Mutating a minibinder against phosphopantetheine adenylyltransferase

The starting design was a 66-residue minibinder that laid two helices against phosphopantetheine adenylyltransferase from Pelagibacter ubique.

Target sequence: MKKVAVYPGTFDPITFGHIDVINKALKLFDKVIIAASDGANKNYLFNSLERVQLIKKALFVDLKFDKKKIEVISFTSLTTDLCKKYKSNIILRGLRAVSDFEYEFQLAGMNRKLNNNIETIFLMSDVENQIISSRFVKEIVRLKGDIKKFTTKSTIKSLKEKYE

Starting binder sequence: DDFEDEFFIQSVIGYLFLIKYLIENIKSQIKKGGKKKNIIELIILLLTVIIGMLKYIKKFIKRKSQ

This is the structural model for those sequences.
């Protein structure tokens, strides 16, 4: 029986925090659907198509993840609708600081209210990646800092091109 | 209870890793002759992270005292 999890997020851009969660999820699930949000939020550095391509390059080119185990999409629908589409009852989230836990707990409750078969599973990244956020990565690269410890080679290249 | 304490400790360690990486970045920028504006803004970012960590610690202590 194939176990599928849906991992929604902005991924603007993907970081080792996200990758660590994905790597751990692949030990628990046969397939992970990485779903980049394509909402009306205008603060994205990369548009949804760019974010999908960055995720694919990071995972399949830079890190050589198995393409059979990972599908990368953009979405504008509810996460619970994605779960129905991919025949999954599992929403995967990364867990960071306690303040994020309160938000994540509320979000998990809302998704269960929308579909009571849905469960939210929280995975913690390793401690060195736990606080790293896409916002910090973007700020550091804008300031010409070194982000090799925060994300992959292709993502670094794309970030530098956006800020040149 | 034990989860909350363990998560708190790991989160503080995570902040310390980010602080370390920012310090390394600032040192590198100084060594390679980076723009003073960028170095100052990296220092401001470092201070913002330290303040964020201290606020997080203060919030946790307050919650445990209730």

The binder's first helix ran mostly along target loops. Its F7 sat among target L95, R96, A97 and M124, its F17 against target V127 and E128, and its L18 against target I131 and F136. The second helix covered a helical stretch of the target bearing F136, E139, R142 and L143.

Every structure and binding effect described here was computed rather than measured. Each mutant was built on the best design so far, called the template.

The first mutant was F3→Y, and the predicted result was a loss in binding relative to the template. Binder F3, near the start of the first helix, had only grazed target L95. Tyrosine made no lasting contact, and binder L45 also lost target E139. These small changes did not clearly explain the loss.

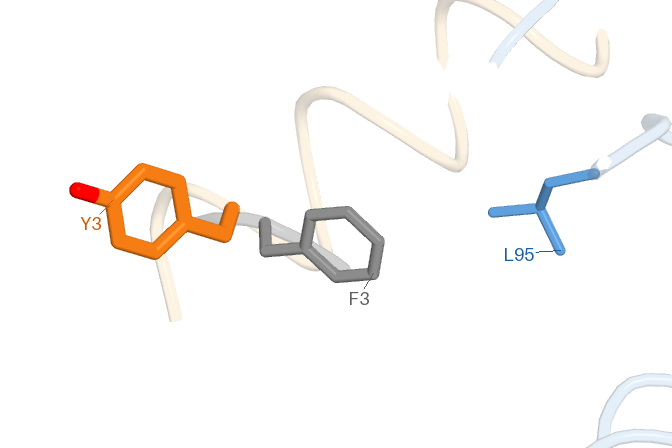
Binder F3→Y near target L95, with the old side chain in gray, the new one in orange and target residues in blue. Throughout, dashed lines are the polar contacts of just the one model drawn; the discussion ignores those that don't recur across predictions.

The binder was next modified through F7→L, and its predicted affinity held about steady. Leucine kept target L95, A97 and M124 and exchanged R96 for V98. Elsewhere, binder S11 gained a hydrogen bond to the target R96 backbone, binder F60 met target V98, and binder R63 formed a salt bridge with target E102. A smaller hydrophobic residue seemed tolerable, but the template kept F7.

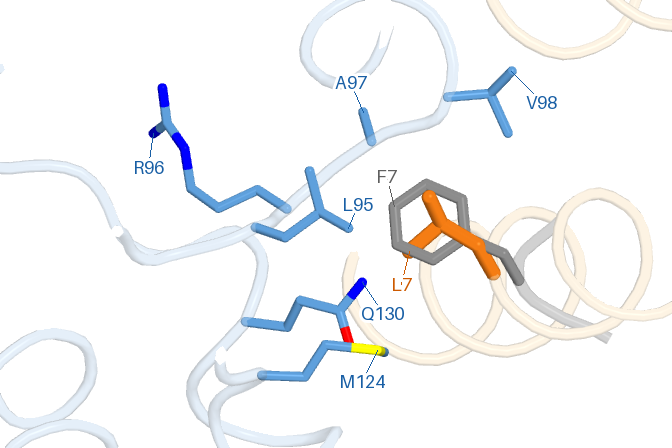
Binder F7→L among target L95, R96, A97, V98, M124 and Q130.

When Y15→E was set against the template, its modelled binding was inferior. Binder Y15 had rested on target I131, whereas glutamate found no stable partner. A charged group is a poor match for isoleucine, and a new hydrogen bond from binder S11 to the target R96 backbone apparently did not compensate.

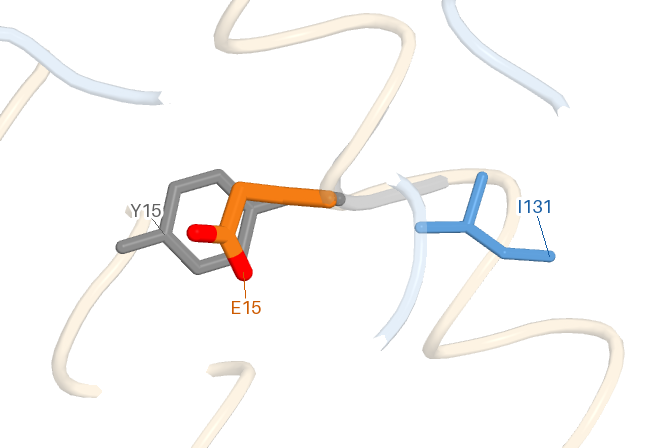
Binder Y15→E beside target I131.

The F17→K mutant was expected to bind less tightly than the template. The phenylalanine had lain against target V127 and E128, but the mutant could not be placed reliably, so the lysine's contacts were unknown. Loss of the ring's broad nonpolar face was a plausible but uncertain cause.

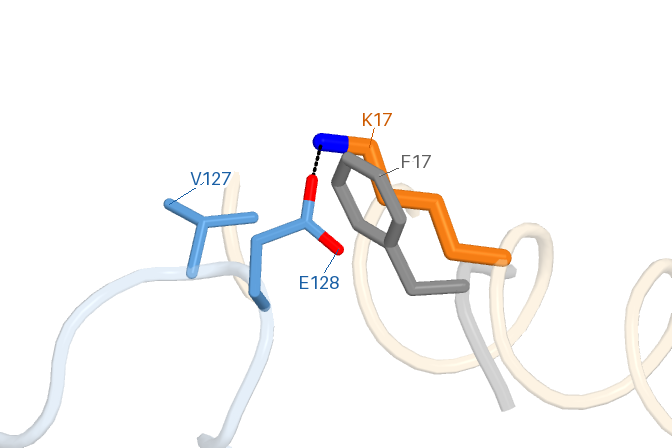
Binder F17→K with target V127 and E128.

Taken alone, Y21→E was predicted to tighten binding. Like the tyrosine, glutamate lay against target loop residues K149 and F150, and it added a salt bridge to K149. Binder F17 traded target V127 for F150 and binder Q29 settled against target K144, although binder K20 came near the similarly charged target K149. A smaller, polar side chain may have suited this spot better than a ring. This mutant became the template.

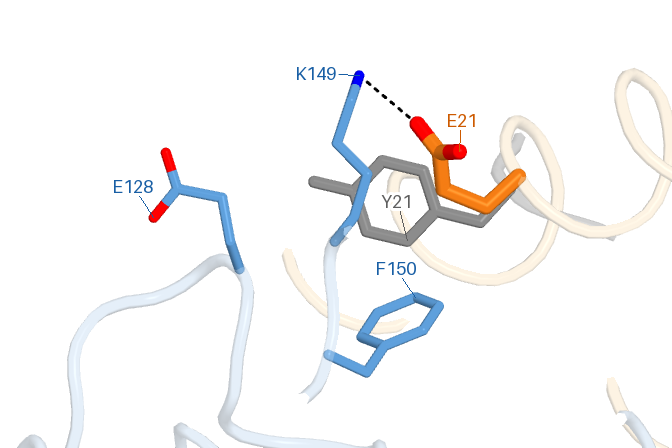
Binder Y21→E with target E128, K149 and F150.

Binding was then examined for L45→Y, and the computed result was a large loss. On the second helix, binder L45 had touched target F136. Tyrosine reached target E139 and I140 as well, but binder V49 lost target F136 and binder F17 lost target F150. The ring was probably too bulky, gaining its own contacts at the expense of others.

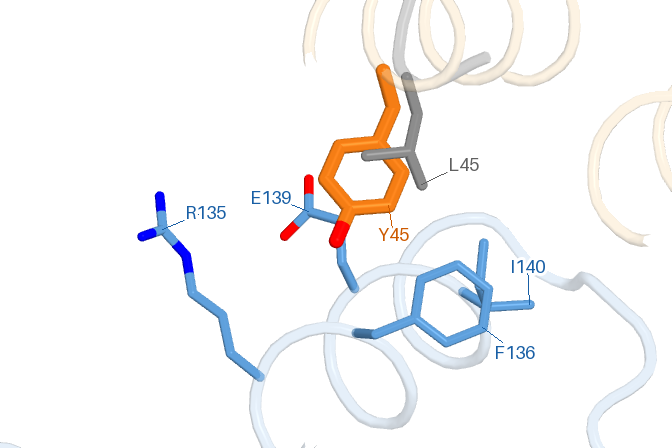
Binder L45→Y against target R135, F136, E139 and I140.

With F17→Q, predicted affinity fell sharply. In this template, binder F17 lay against target E128 and F150. Glutamine kept E128 and hydrogen-bonded to its backbone but gave up F150. Binder F7 also lost target L95, while binder Q10 gained target V127. Together with the lysine mutant, this suggested that position 17 needed nonpolar surface more than a hydrogen bond.

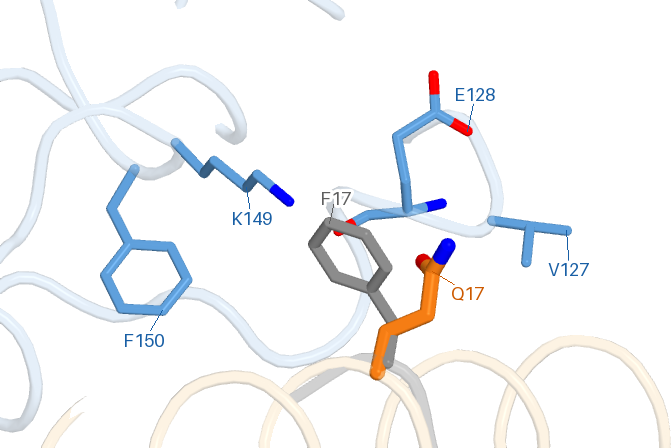
Binder F17→Q with target V127, E128, K149 and F150.

Compared with the template, Q10→I was inferior in modelled binding. Binder Q10 had only brushed target loop residues V127 and Q130, and isoleucine rested against both, while binder Q29 drew back from target K144. The closer local fit brought no benefit, and the contacts left the reason unclear.

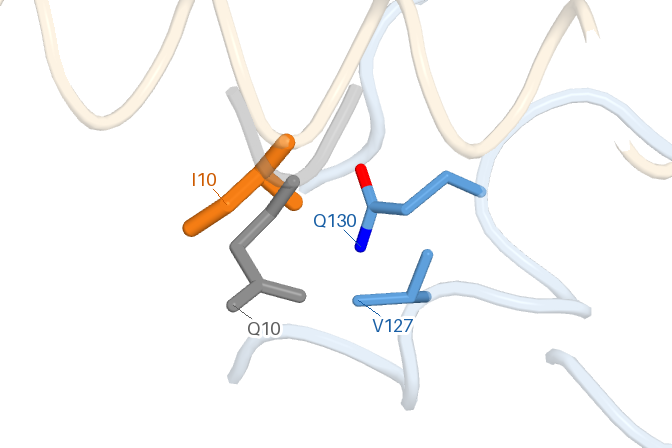
Binder Q10→I beside target V127 and Q130.

The Q29→L mutant was expected to bind about as well as the template. Late in the first helix, binder Q29 had hydrogen-bonded to the backbone of target L143 and K144 and leaned on K144. Leucine only skimmed those residues, and binder F17 lost target F150. The hydrogen bonds seemed to be worth little, perhaps because water could replace them. The mutation was not kept.

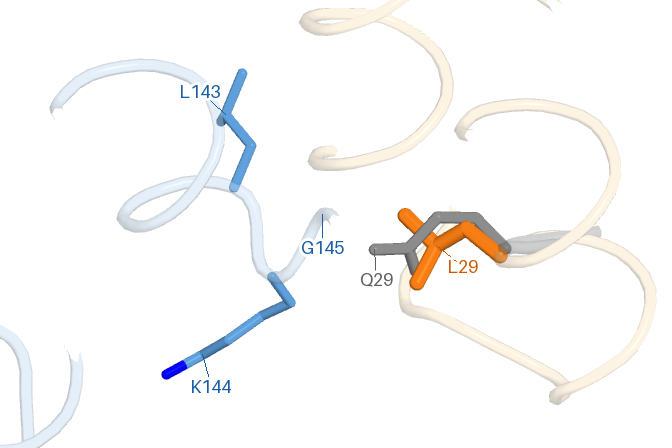
Binder Q29→L near target L143, K144 and G145.

On its own, L18→M was predicted to loosen binding. Binder L18 sat in a hydrophobic patch formed by target I131, F136 and F150. Methionine picked up target I132 but let go of F136, while binder F17 and Q29 lost their packing on target F150 and K144, respectively. A slender, flexible chain may have filled the patch less well.

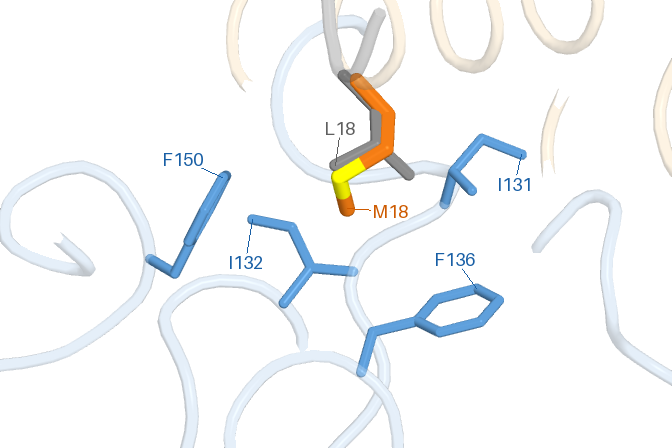
Binder L18→M among target I131, I132, F136 and F150.

For E21→Q, the computed result was near parity with the template. Glutamine stayed on target F150 but lost both packing and salt bridge with target K149, and binder K20 no longer sat near that lysine. The lost attraction and relieved repulsion may have cancelled, and the earlier gain at this position apparently did not require a charge. E21 stayed in the template.

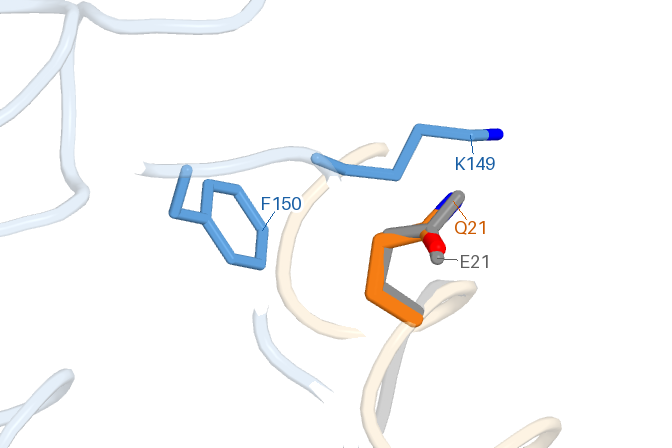
Binder E21→Q beside target K149 and F150.

The binder was then modified through L18→F/L42→M, and its predicted affinity rose. Phenylalanine kept the leucine's contacts with target I131, F136 and F150 and added I140. From the second helix, methionine kept target L143 and also reached I140. Binder F17 lost target F150, and binder Q29 drew back from target K144. Fuller coverage of the hydrophobic patch probably outweighed those losses, though neither mutation could be credited separately. Both entered the template.

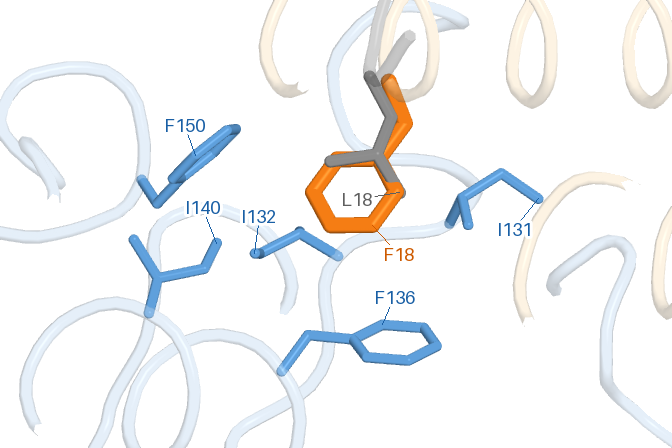
Binder L18→F among target I131, I132, F136, I140 and F150.

Set against this new template, Y15→F was essentially indistinguishable in modelled binding. Both rings rested on target I131. Read alongside the glutamate mutant, this implied that the ring did the work at binder position 15 and the hydroxyl was dispensable. Y15 was retained.

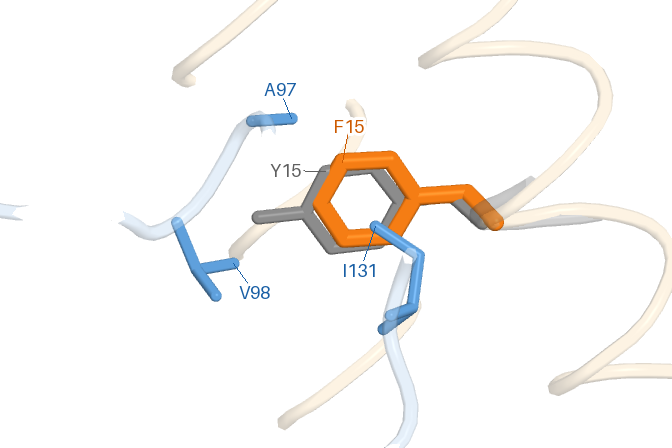
Binder Y15→F with target A97, V98 and I131.

The N38→V mutant was expected to bind far less tightly than the template. Early in the binder's second helix, asparagine and valine both touched target L143, but in the mutant binder M42 lost target I140. Valine branches close to the backbone and may have disturbed the fit of the neighbouring helical turn.

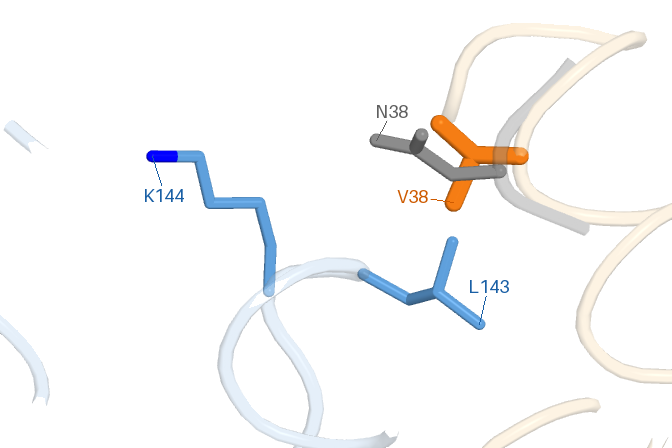
Binder N38→V near target L143 and K144.

By itself, R63→K was predicted to leave binding about the same. Neither side chain held a lasting target contact from this end of the binder's second helix, and the positive charge was preserved, so there was probably little to disturb. The template kept R63.

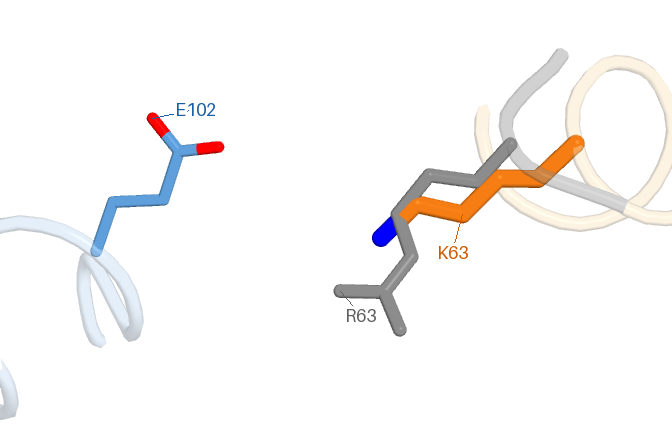
Binder R63→K with target E102.

Binding was examined again for Q29→L, and the predicted result was a gain over the template, which now carried F18 and M42. Here binder Q29 had only hydrogen-bonded to the target L143 backbone, whereas leucine settled against target K144, a residue with a long nonpolar stem. With less for glutamine to lose and a closer fit for leucine, a once neutral exchange had apparently become useful. L29 joined the template.

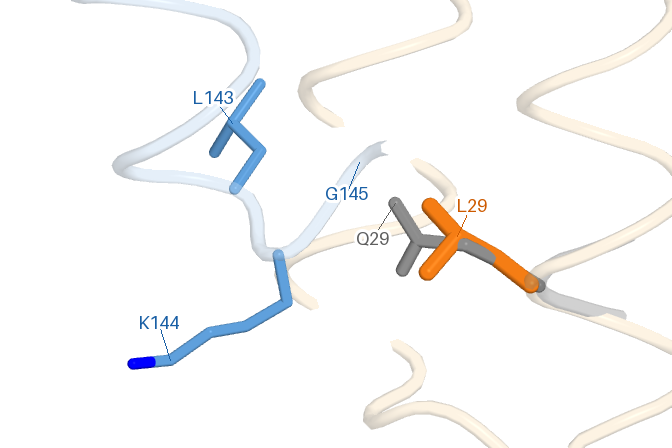
Binder Q29→L beside target L143, K144 and G145.

With M42→Y, modelled affinity dropped steeply. Tyrosine touched target I140 and L143 just as binder M42 had, so the contacts did not explain the drop. A rigid ring with a hydroxyl may have fitted poorly in a space that accepted leucine and methionine.

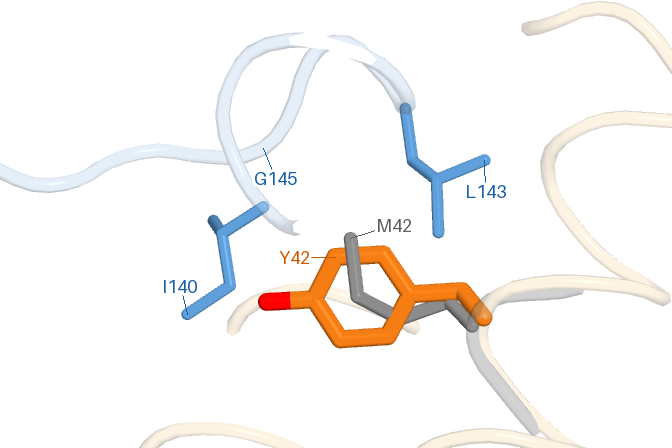
Binder M42→Y with target I140, L143 and G145.

When N38→V was set against the template containing L29, its predicted binding was far inferior. Valine again kept the asparagine's contact with target L143 while binder M42 lost target I140, and now binder L29 lost target K144 as well. The repeat supported the idea that valine unsettled the packing around it.

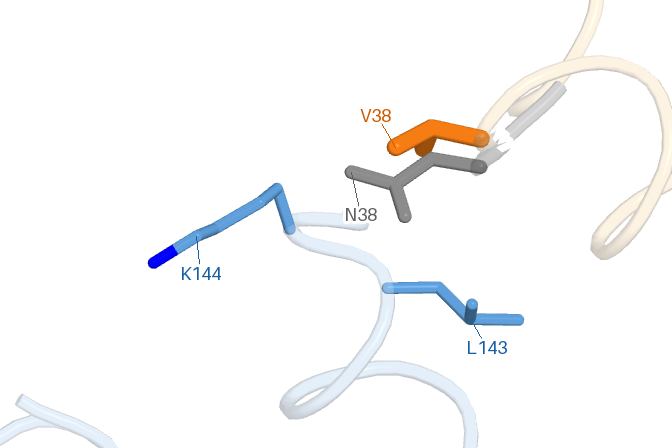
Binder N38→V beside target L143 and K144.

The best design overall carried L18→F/Y21→E/Q29→L/L42→M. It was predicted to bind far better than the starting design, and its interface was modelled with confidence.

Final binder sequence: DDFEDEFFIQSVIGYLFFIKELIENIKSLIKKGGKKKNIIEMIILLLTVIIGMLKYIKKFIKRKSQ

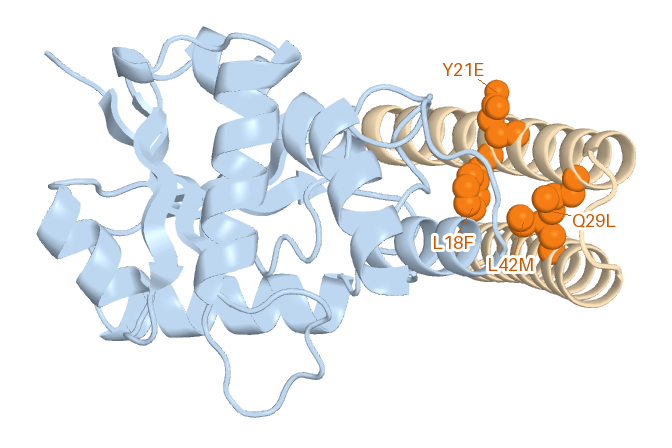
The whole final complex, with the target in pale blue, the binder in pale orange and side chains that differ from the start as orange spheres.

The predictions favored a binder that covered the target's hydrophobic surface at I131, F136, I140, L143 and F150 with nonpolar side chains of fitting size. Binder F18 and M42 did this well as a pair, supported by L22, L45 and V49. Aromatic rings suited binder positions 15 and 17, and either phenylalanine or leucine served at 7. Toward the edge of the site, the predictions favored glutamate or glutamine at binder position 21 near target K149, asparagine at binder position 38 and, once F18 and M42 were present, leucine at 29 against target K144.

The binder changes to avoid, by these predictions, were tyrosine at 3, 42 or 45, valine at 38, methionine at 18, isoleucine at 10, and charged or polar chains in place of the rings at 15 and 17. Extra contacts alone did not ensure tighter modelled binding, and the largest predicted losses came from altering side-chain shape where the second helix met the target, or from giving up the ring at binder position 17.